Editing a nanobody against a Sulfurovum DUF2249 protein

The target is a DUF2249 domain-containing protein from Sulfurovum sp.: MIKIPLDARELEHPIPLQLAIGYLQKMSQEEYLYMLHRKRPVPLIELAKEKGFICLVEKDKQEVWHILISKNQEINLEELMDV

The starting nanobody, numbered sequentially along its chain: QVQLVESGGGLVQAGGSLRLSCAASGNLGLVLSAGWYRQTPGSQRELVATIYNNPYTPAGNTNYVDSVKGRFTISGDNAKNTVYLQMSSLKPEDTAVYYCNLDTVGLVDFKVYDYWGQGTQVTVSS

This is the structural model for those sequences.
Amino acid sequence: MIKIPLDARELEHPIPLQLAIGYLQKMSQEEYLYMLHRKRPVPLIELAKEKGFICLVEKDKQEVWHILISKNQEINLEELMDV
Amino acid sequence: QVQLVESGGGLVQAGGSLRLSCAASGNLGLVLSAGWYRQTPGSQRELVATIYNNPYTPAGNTNYVDSVKGRFTISGDNAKNTVYLQMSSLKPEDTAVYYCNLDTVGLVDFKVYDYWGQGTQVTVSS
């Protein structure tokens, strides 16, 4: 699996959403989005699930949200998570 | 319309260095990623290096094919809308046409657009 990294912690709305939507459209079955964010990105997560992507979302001990999204239904996102 | 112009190719001896440049012009929207691909006659175009639009964490925002790791470096200059490929310790098997790629997302329509340059020849002699 190839990681598409998106560190959105320093980015202002709506840039994190725009980038993430762009990556969801272009990603292959061998790729997954790994996003870091200061907030839980509820609109993105809902859109991704609506479009059939799998998602895993966790907050780490430093209050940073980790959001993994893939179109490959057969991968284990928990194995790719760093939290 | 977006145009990509590659430069910096040429003939170089094995062990030498080249720096490729890819200048983007036009109305880009929001850049998702830039990359370099290469192609030899009779083969498919192969990925060489990618840089994602996240310069905040540069060590984590690049990807390289194994054959060029430690020898090639992709970088960007957002002020000039330019991406670079610094090529070092060149080998004859690096001989190819090198293509620049840019993927963007529209600010209003949220569609992904995919742009390619015309290519620049790199020839590494023994």
């Amino acid at each position: 699996m190839i990681k598409i990294p998106l560190d959105a912690r320093e980015l202002e709305h709506p840039i994190p959403l725009q980038l993430a939507i762009g990556y969801l459209q272009k990603m292959s079955q061998e790729e997954y989005l790994y996003m870091l964010h200061r907030k839980r990105p509820v609109p993105l997560i809902e859109l991704a699930k609506e479009k059939g992507f799998i998602c895993l979302v966790e907050k780490d001990k430093q209050e940073v949200w980790h959001i993994l999204i893939s179109k490959n239904q057969e991968i284990n996102l928990e194995e790719l998570m760093d939290v | 319309q977006v145009q990509l112009v590659e430069s910096g190719g040429g003939l170089v001896q094995a062990g030498g260095s080249l720096r490729l440049s890819c200048a983007a012009s036009g109305n880009l929207g929001l850049v998702l990623s830039a990359g370099w691909y290469r192609q030899t006659p009779g083969s498919q175009r192969e990925l060489v290096a990618t840089i994602y639009n996240n310069p905040y964490t540069p060590a984590g925002n690049t990807n390289y094919v194994d054959s060029v790791k430690g020898r090639f470096t992709i970088s960007g200059d957002n002020a000039k809308n330019t991406v670079y490929l610094q090529m070092s310790s060149l080998k004859p098997e690096d001989t190819a046409v090198y293509y620049c790629n840019l993927d963007t997302v529209g600010l209003v329509d949220f569609k992904v657009y995919d742009y390619w340059g015309q290519g620049t020849q790199v020839t590494v002699s023994s």

All structures and binding changes here are computed predictions, not laboratory measurements.

The first step makes P55G and Y56G in the binder's CDR2, where P55 has no steady contact and Y56 rests against target D7 and E10. The pair is predicted to make the binder far more potent, and it is carried forward. The glycines contribute little contact themselves, but binder N54 now meets target P5 and hydrogen-bonds to the L6 backbone, while binder L30 reaches target I15. A more flexible loop probably settles better against the target's strand.

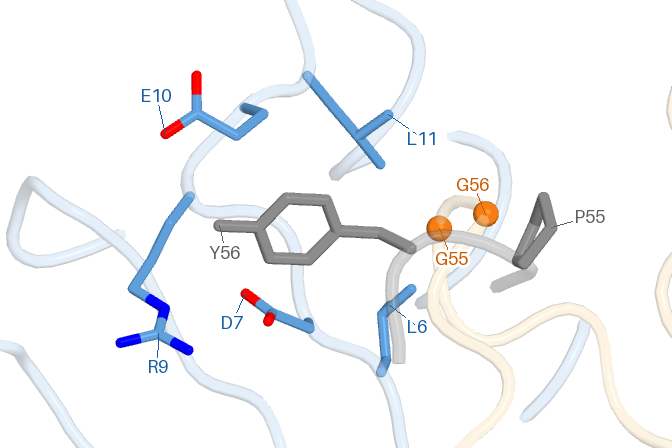
P55G and Y56G near target D7 and E10, with old side chains gray, new ones orange and target residues blue. In every panel, a dashed line is a polar contact in that particular model; the text counts only contacts that most of the models share.

Next come L32N in CDR1 and F110W and K111R in CDR3. L32 lies against target helix residues L19, G22 and Y23; F110 covers target L17, Q18 and I21 and hydrogen-bonds through its backbone to Q25; K111 grazes Q25. Modelling suggests much poorer binding. N32 keeps the same neighbours, but W110 loses the Q25 bond. That loss, or a polar amide on a greasy patch, may be responsible.

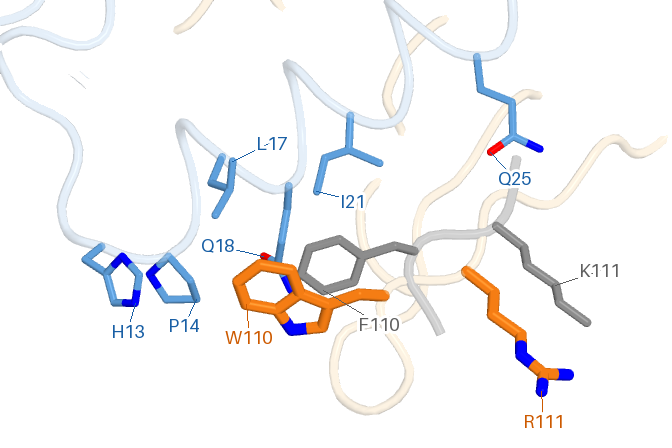
F110W and K111R beside target L17, Q18, I21 and Q25.

L30F, L32F and D103N then alter both CDR1 leucines, which flank target L19, and the CDR3 aspartate that forms a salt bridge with target K26. With these in place, the binder is expected to bind far worse. F30 keeps its contacts, F32 shifts from target L19 toward K26, and N103 offers K26 a neutral hydrogen bond. Both extra bulk and lost charge are plausible costs.

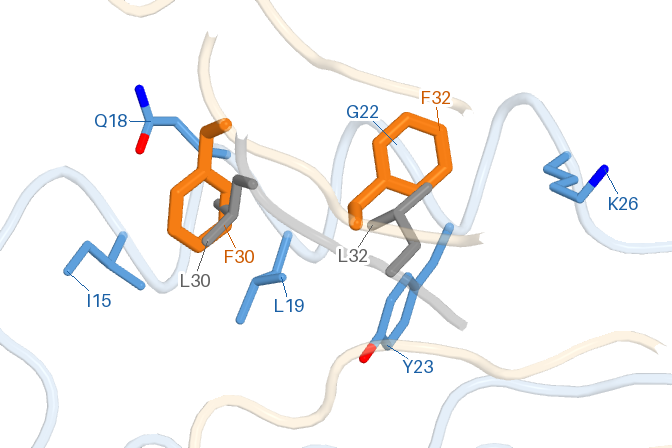
L30F and L32F beside target I15, L19, Y23 and K26.

L30S replaces a leucine touching target I15, Q18 and L19, while Y52M replaces a CDR2 tyrosine that lies against target I4, P5 and Y23 and hydrogen-bonds to E31. The change seems to hurt predicted binding badly. S30 only hydrogen-bonds to target Q18, and M52 retains only Y23, so less hydrophobic surface is probably buried.

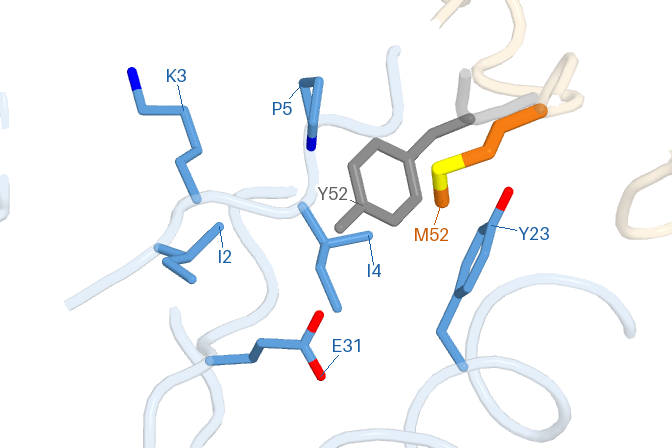
Y52M beside target I4, P5, Y23 and E31.

Another step combines Y52M with S33I and T57I, at residues that brush target K26 and D7 respectively. The computed outcome is a less stable complex. I33 gains packing against target Y23 and K26, and I57 against D7, but M52 misses target P5 and E31. The added contacts may not compensate for the missing aromatic ring.

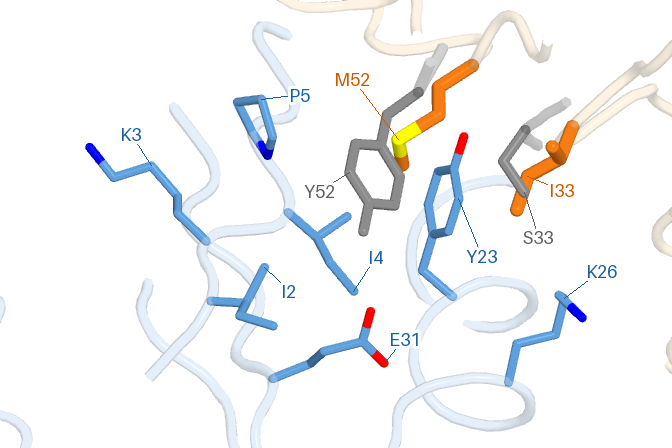
Y52M and S33I near target I4, P5, Y23 and K26.

L32S shortens the leucine on the target helix, and N54Y replaces an asparagine hydrogen-bonded to the backbone of target L6 and D7. These edits are predicted to make the binder less potent. Y54 reaches target L11 and L19 and makes a backbone bond with D7, but S32 keeps only Y23. Serine is probably too small to cover the leucine's patch.

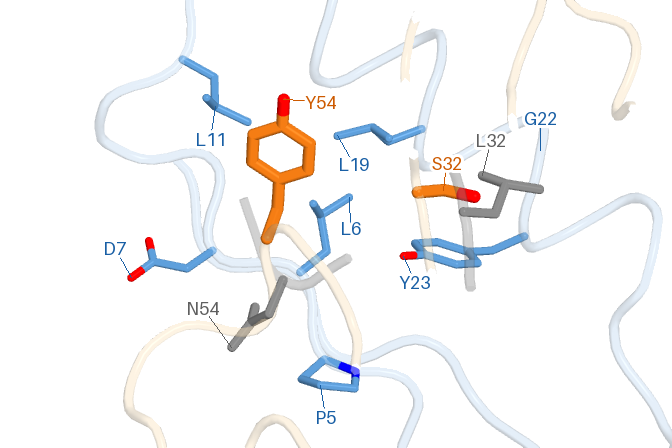
N54Y and L32S near target D7, L11, L19 and Y23.

L30I and S33G change CDR1 where it meets target I15, Q18 and L19 and skims K26. The calculation suggests far poorer binding. No reliable pose emerges, so contacts cannot explain the result.

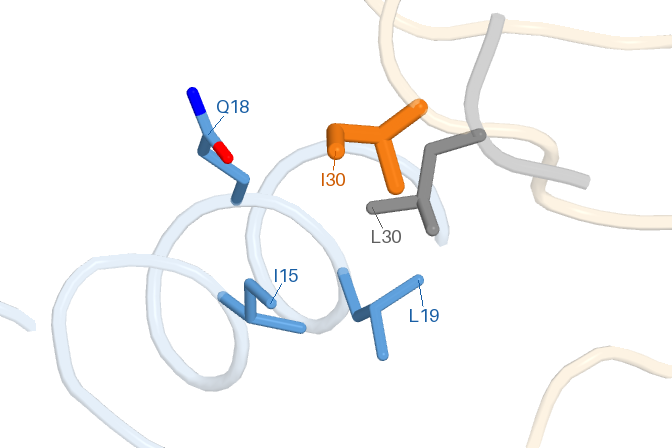
L30I beside target I15, Q18 and L19.

L30F returns alongside G55Y, which replaces a glycine lightly touching target L6, D7 and L11. With both rings present, the modelled binder likely binds much worse. Its placement is uncertain, leaving crowding as only a guess.

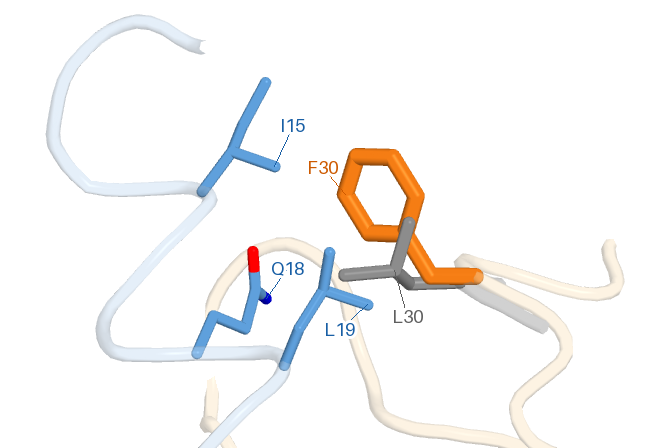
L30F beside target I15, Q18 and L19.

N54L and G55P alter the residues facing the target's strand, and L107M changes a CDR3 residue whose backbone bonds to target Q18. The edits seem to hurt severely in the prediction. M107 keeps that bond, but neither L54 nor P55 holds a steady contact. Leucine lacks asparagine's polar group and proline restricts the backbone, which may pull the loop off the strand.

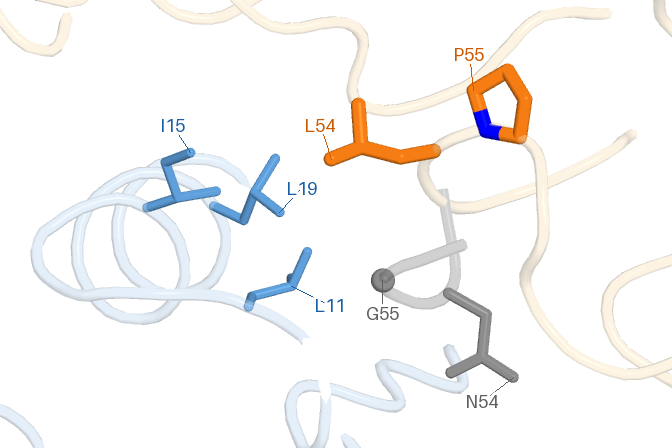
N54L and G55P near target L11, I15 and L19, with the old binder laid onto the new pose.

L32F, Y52W and N53D involve residues that all contact target Y23, with N53 doing so through a backbone hydrogen bond. The predicted outcome is a greatly destabilized complex. There is no dependable pose to inspect, though larger rings might crowd this shared site.

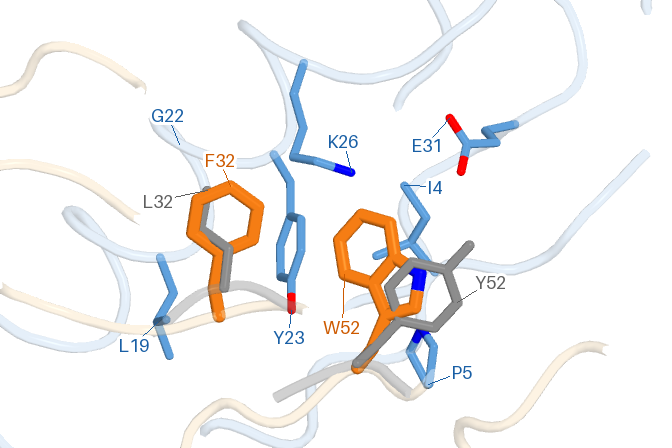
Y52W and L32F near target P5 and Y23, with the variant laid onto the earlier design's pose.

V31E, L32Y and S33A rewrite the CDR1 leucine on the target helix and its neighbours, which graze target L19 and K26. They are expected to leave the binder far less potent. The pose is unresolved, although a charge beside hydrophobic target L19 could be unfavorable.

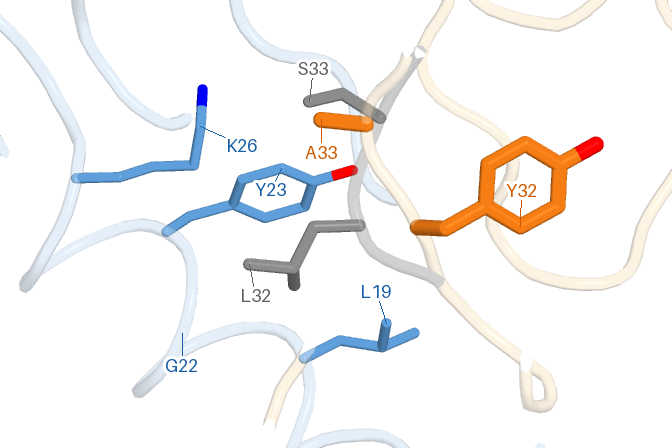
L32Y and S33A near target L19, Y23 and K26, with the variant laid onto the earlier design's pose.

In CDR3, D103Y, V105T and K111N replace the partner of target K26, a valine resting on target G22, and the lysine near target Q25. Modelling points to much weaker binding. Y103 reaches target G22 and K26, and binder D114 takes over the salt bridge, but T105 and binder V112 both leave G22. A glycine exposes a flat patch of helix, which the valines probably cover better.

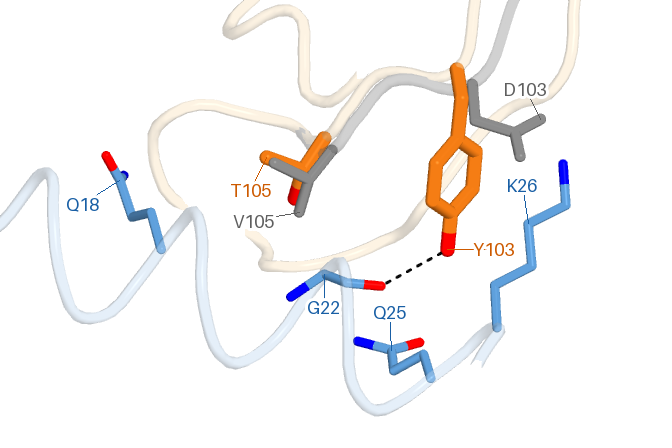
D103Y and V105T beside target Q18, G22, Q25 and K26.

L32M, Y52D and G55A change the leucine and tyrosine around target Y23 and the glycine near target L6. With these edits, the binder plausibly binds far worse in the model. No trustworthy pose shows why, but aspartate would be a poor chemical match for target I4 and P5.

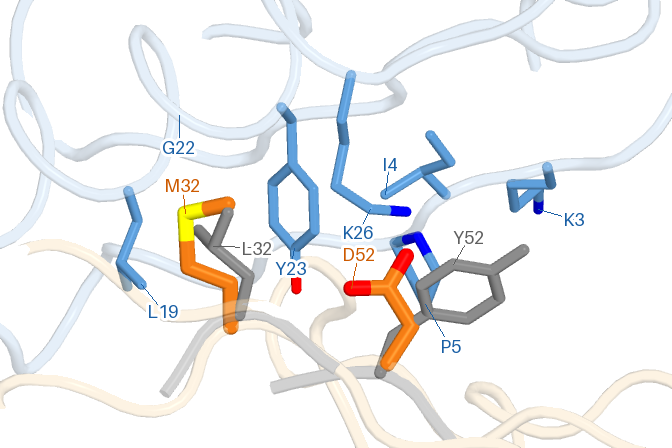
L32M and Y52D near target I4, P5 and Y23, with the variant laid onto the earlier design's pose.

L30I is then paired with V105G, at residues touching target L19 and G22 respectively. The change appears to hurt predicted binding greatly. Without a settled pose, lost coverage of the helix is only a possibility.

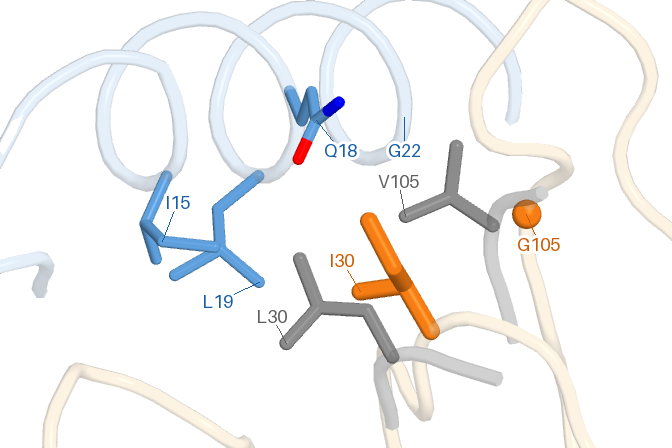
L30I and V105G beside target I15, Q18, L19 and G22.

V105Q, K111N and V112H put polar residues in place of both valines on target G22 and swap the lysine near Q25. The computed complex is far less stable. Its pose is too uncertain to interpret, though the result fits a preference for small hydrophobic groups here.

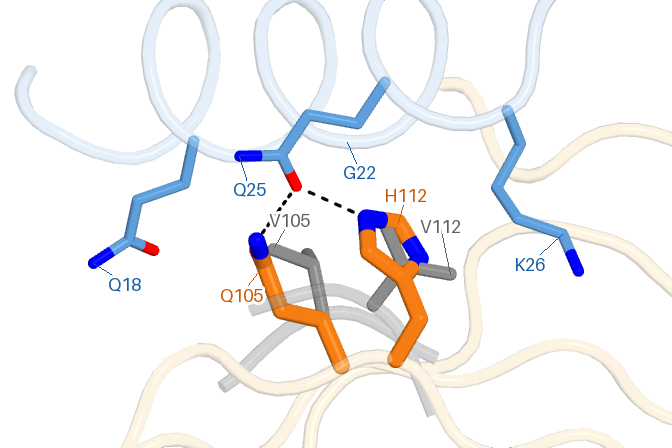
V105Q and V112H beside target Q18, G22, Q25 and K26.

N53P, L107I and F110G change residues whose backbones hydrogen-bond to target Y23, Q18 and Q25 respectively; F110 also covers target L17, Q18 and I21. They are predicted to make the binder more potent, and this becomes the best design so far. I107 and G110 keep their backbone bonds, so the phenyl ring appears dispensable. P53 loses its contact, while binder N54 trades its bond to target L6 for a backbone-to-backbone bond with D7 and packing on L19. Proline may favor this loop shape, but no edit can be credited alone.

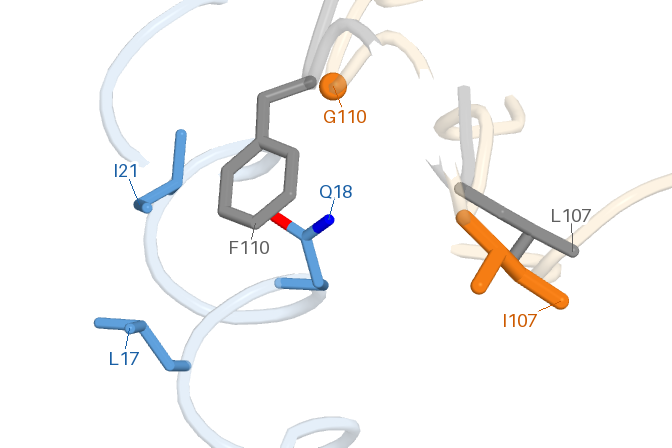
F110G and L107I beside target L17, Q18 and I21.

On that design, G55F, G56K and G106A add side chains to glycines lightly touching target P5 to D7 and, for G106, Q18. The calculation suggests poorer binding. F55 packs against target P5 and D7, K56 skims E10, and A106 has no steady contact. The contacts do not explain the decline, but the loops may need glycine's flexibility.

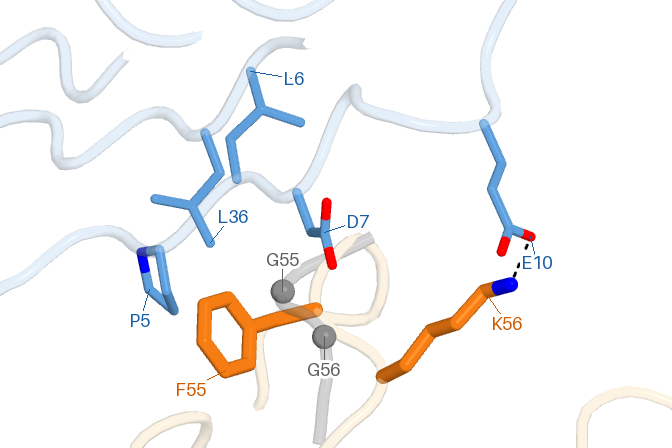
G55F and G56K near target P5, D7 and E10.

The best design overall carries N53P, P55G, Y56G, L107I and F110G, and is predicted to bind far better than the start, with a confidently modelled interface: QVQLVESGGGLVQAGGSLRLSCAASGNLGLVLSAGWYRQTPGSQRELVATIYPNGGTPAGNTNYVDSVKGRFTISGDNAKNTVYLQMSSLKPEDTAVYYCNLDTVGIVDGKVYDYWGQGTQVTVSS

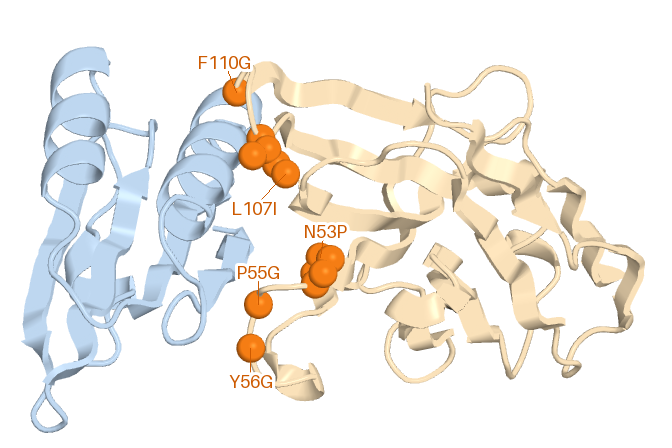
The final complex, with the target pale blue, the binder pale orange and side chains that differ from the start shown as orange spheres.

The predictions favor hydrophobic coverage of the target helix at L19, G22 and Y23, supplied by binder leucines at 30 and 32 and valines at 105 and 112. They also favor a tyrosine at binder 52 over target I4, P5 and Y23, and an aspartate at 103 opposite target K26. Binder 54, 107 and 110 make backbone bonds to target D7, Q18 and Q25, where loop shape seems to matter more than bulk, and glycines suit 55 and 56.

The predictions disfavor large rings or small polar groups in place of the CDR1 leucines, replacing Y52 or D103, making the CDR3 valines polar, and restoring a side chain at binder 55. Since every step combines edits, these preferences remain inferences rather than isolated effects.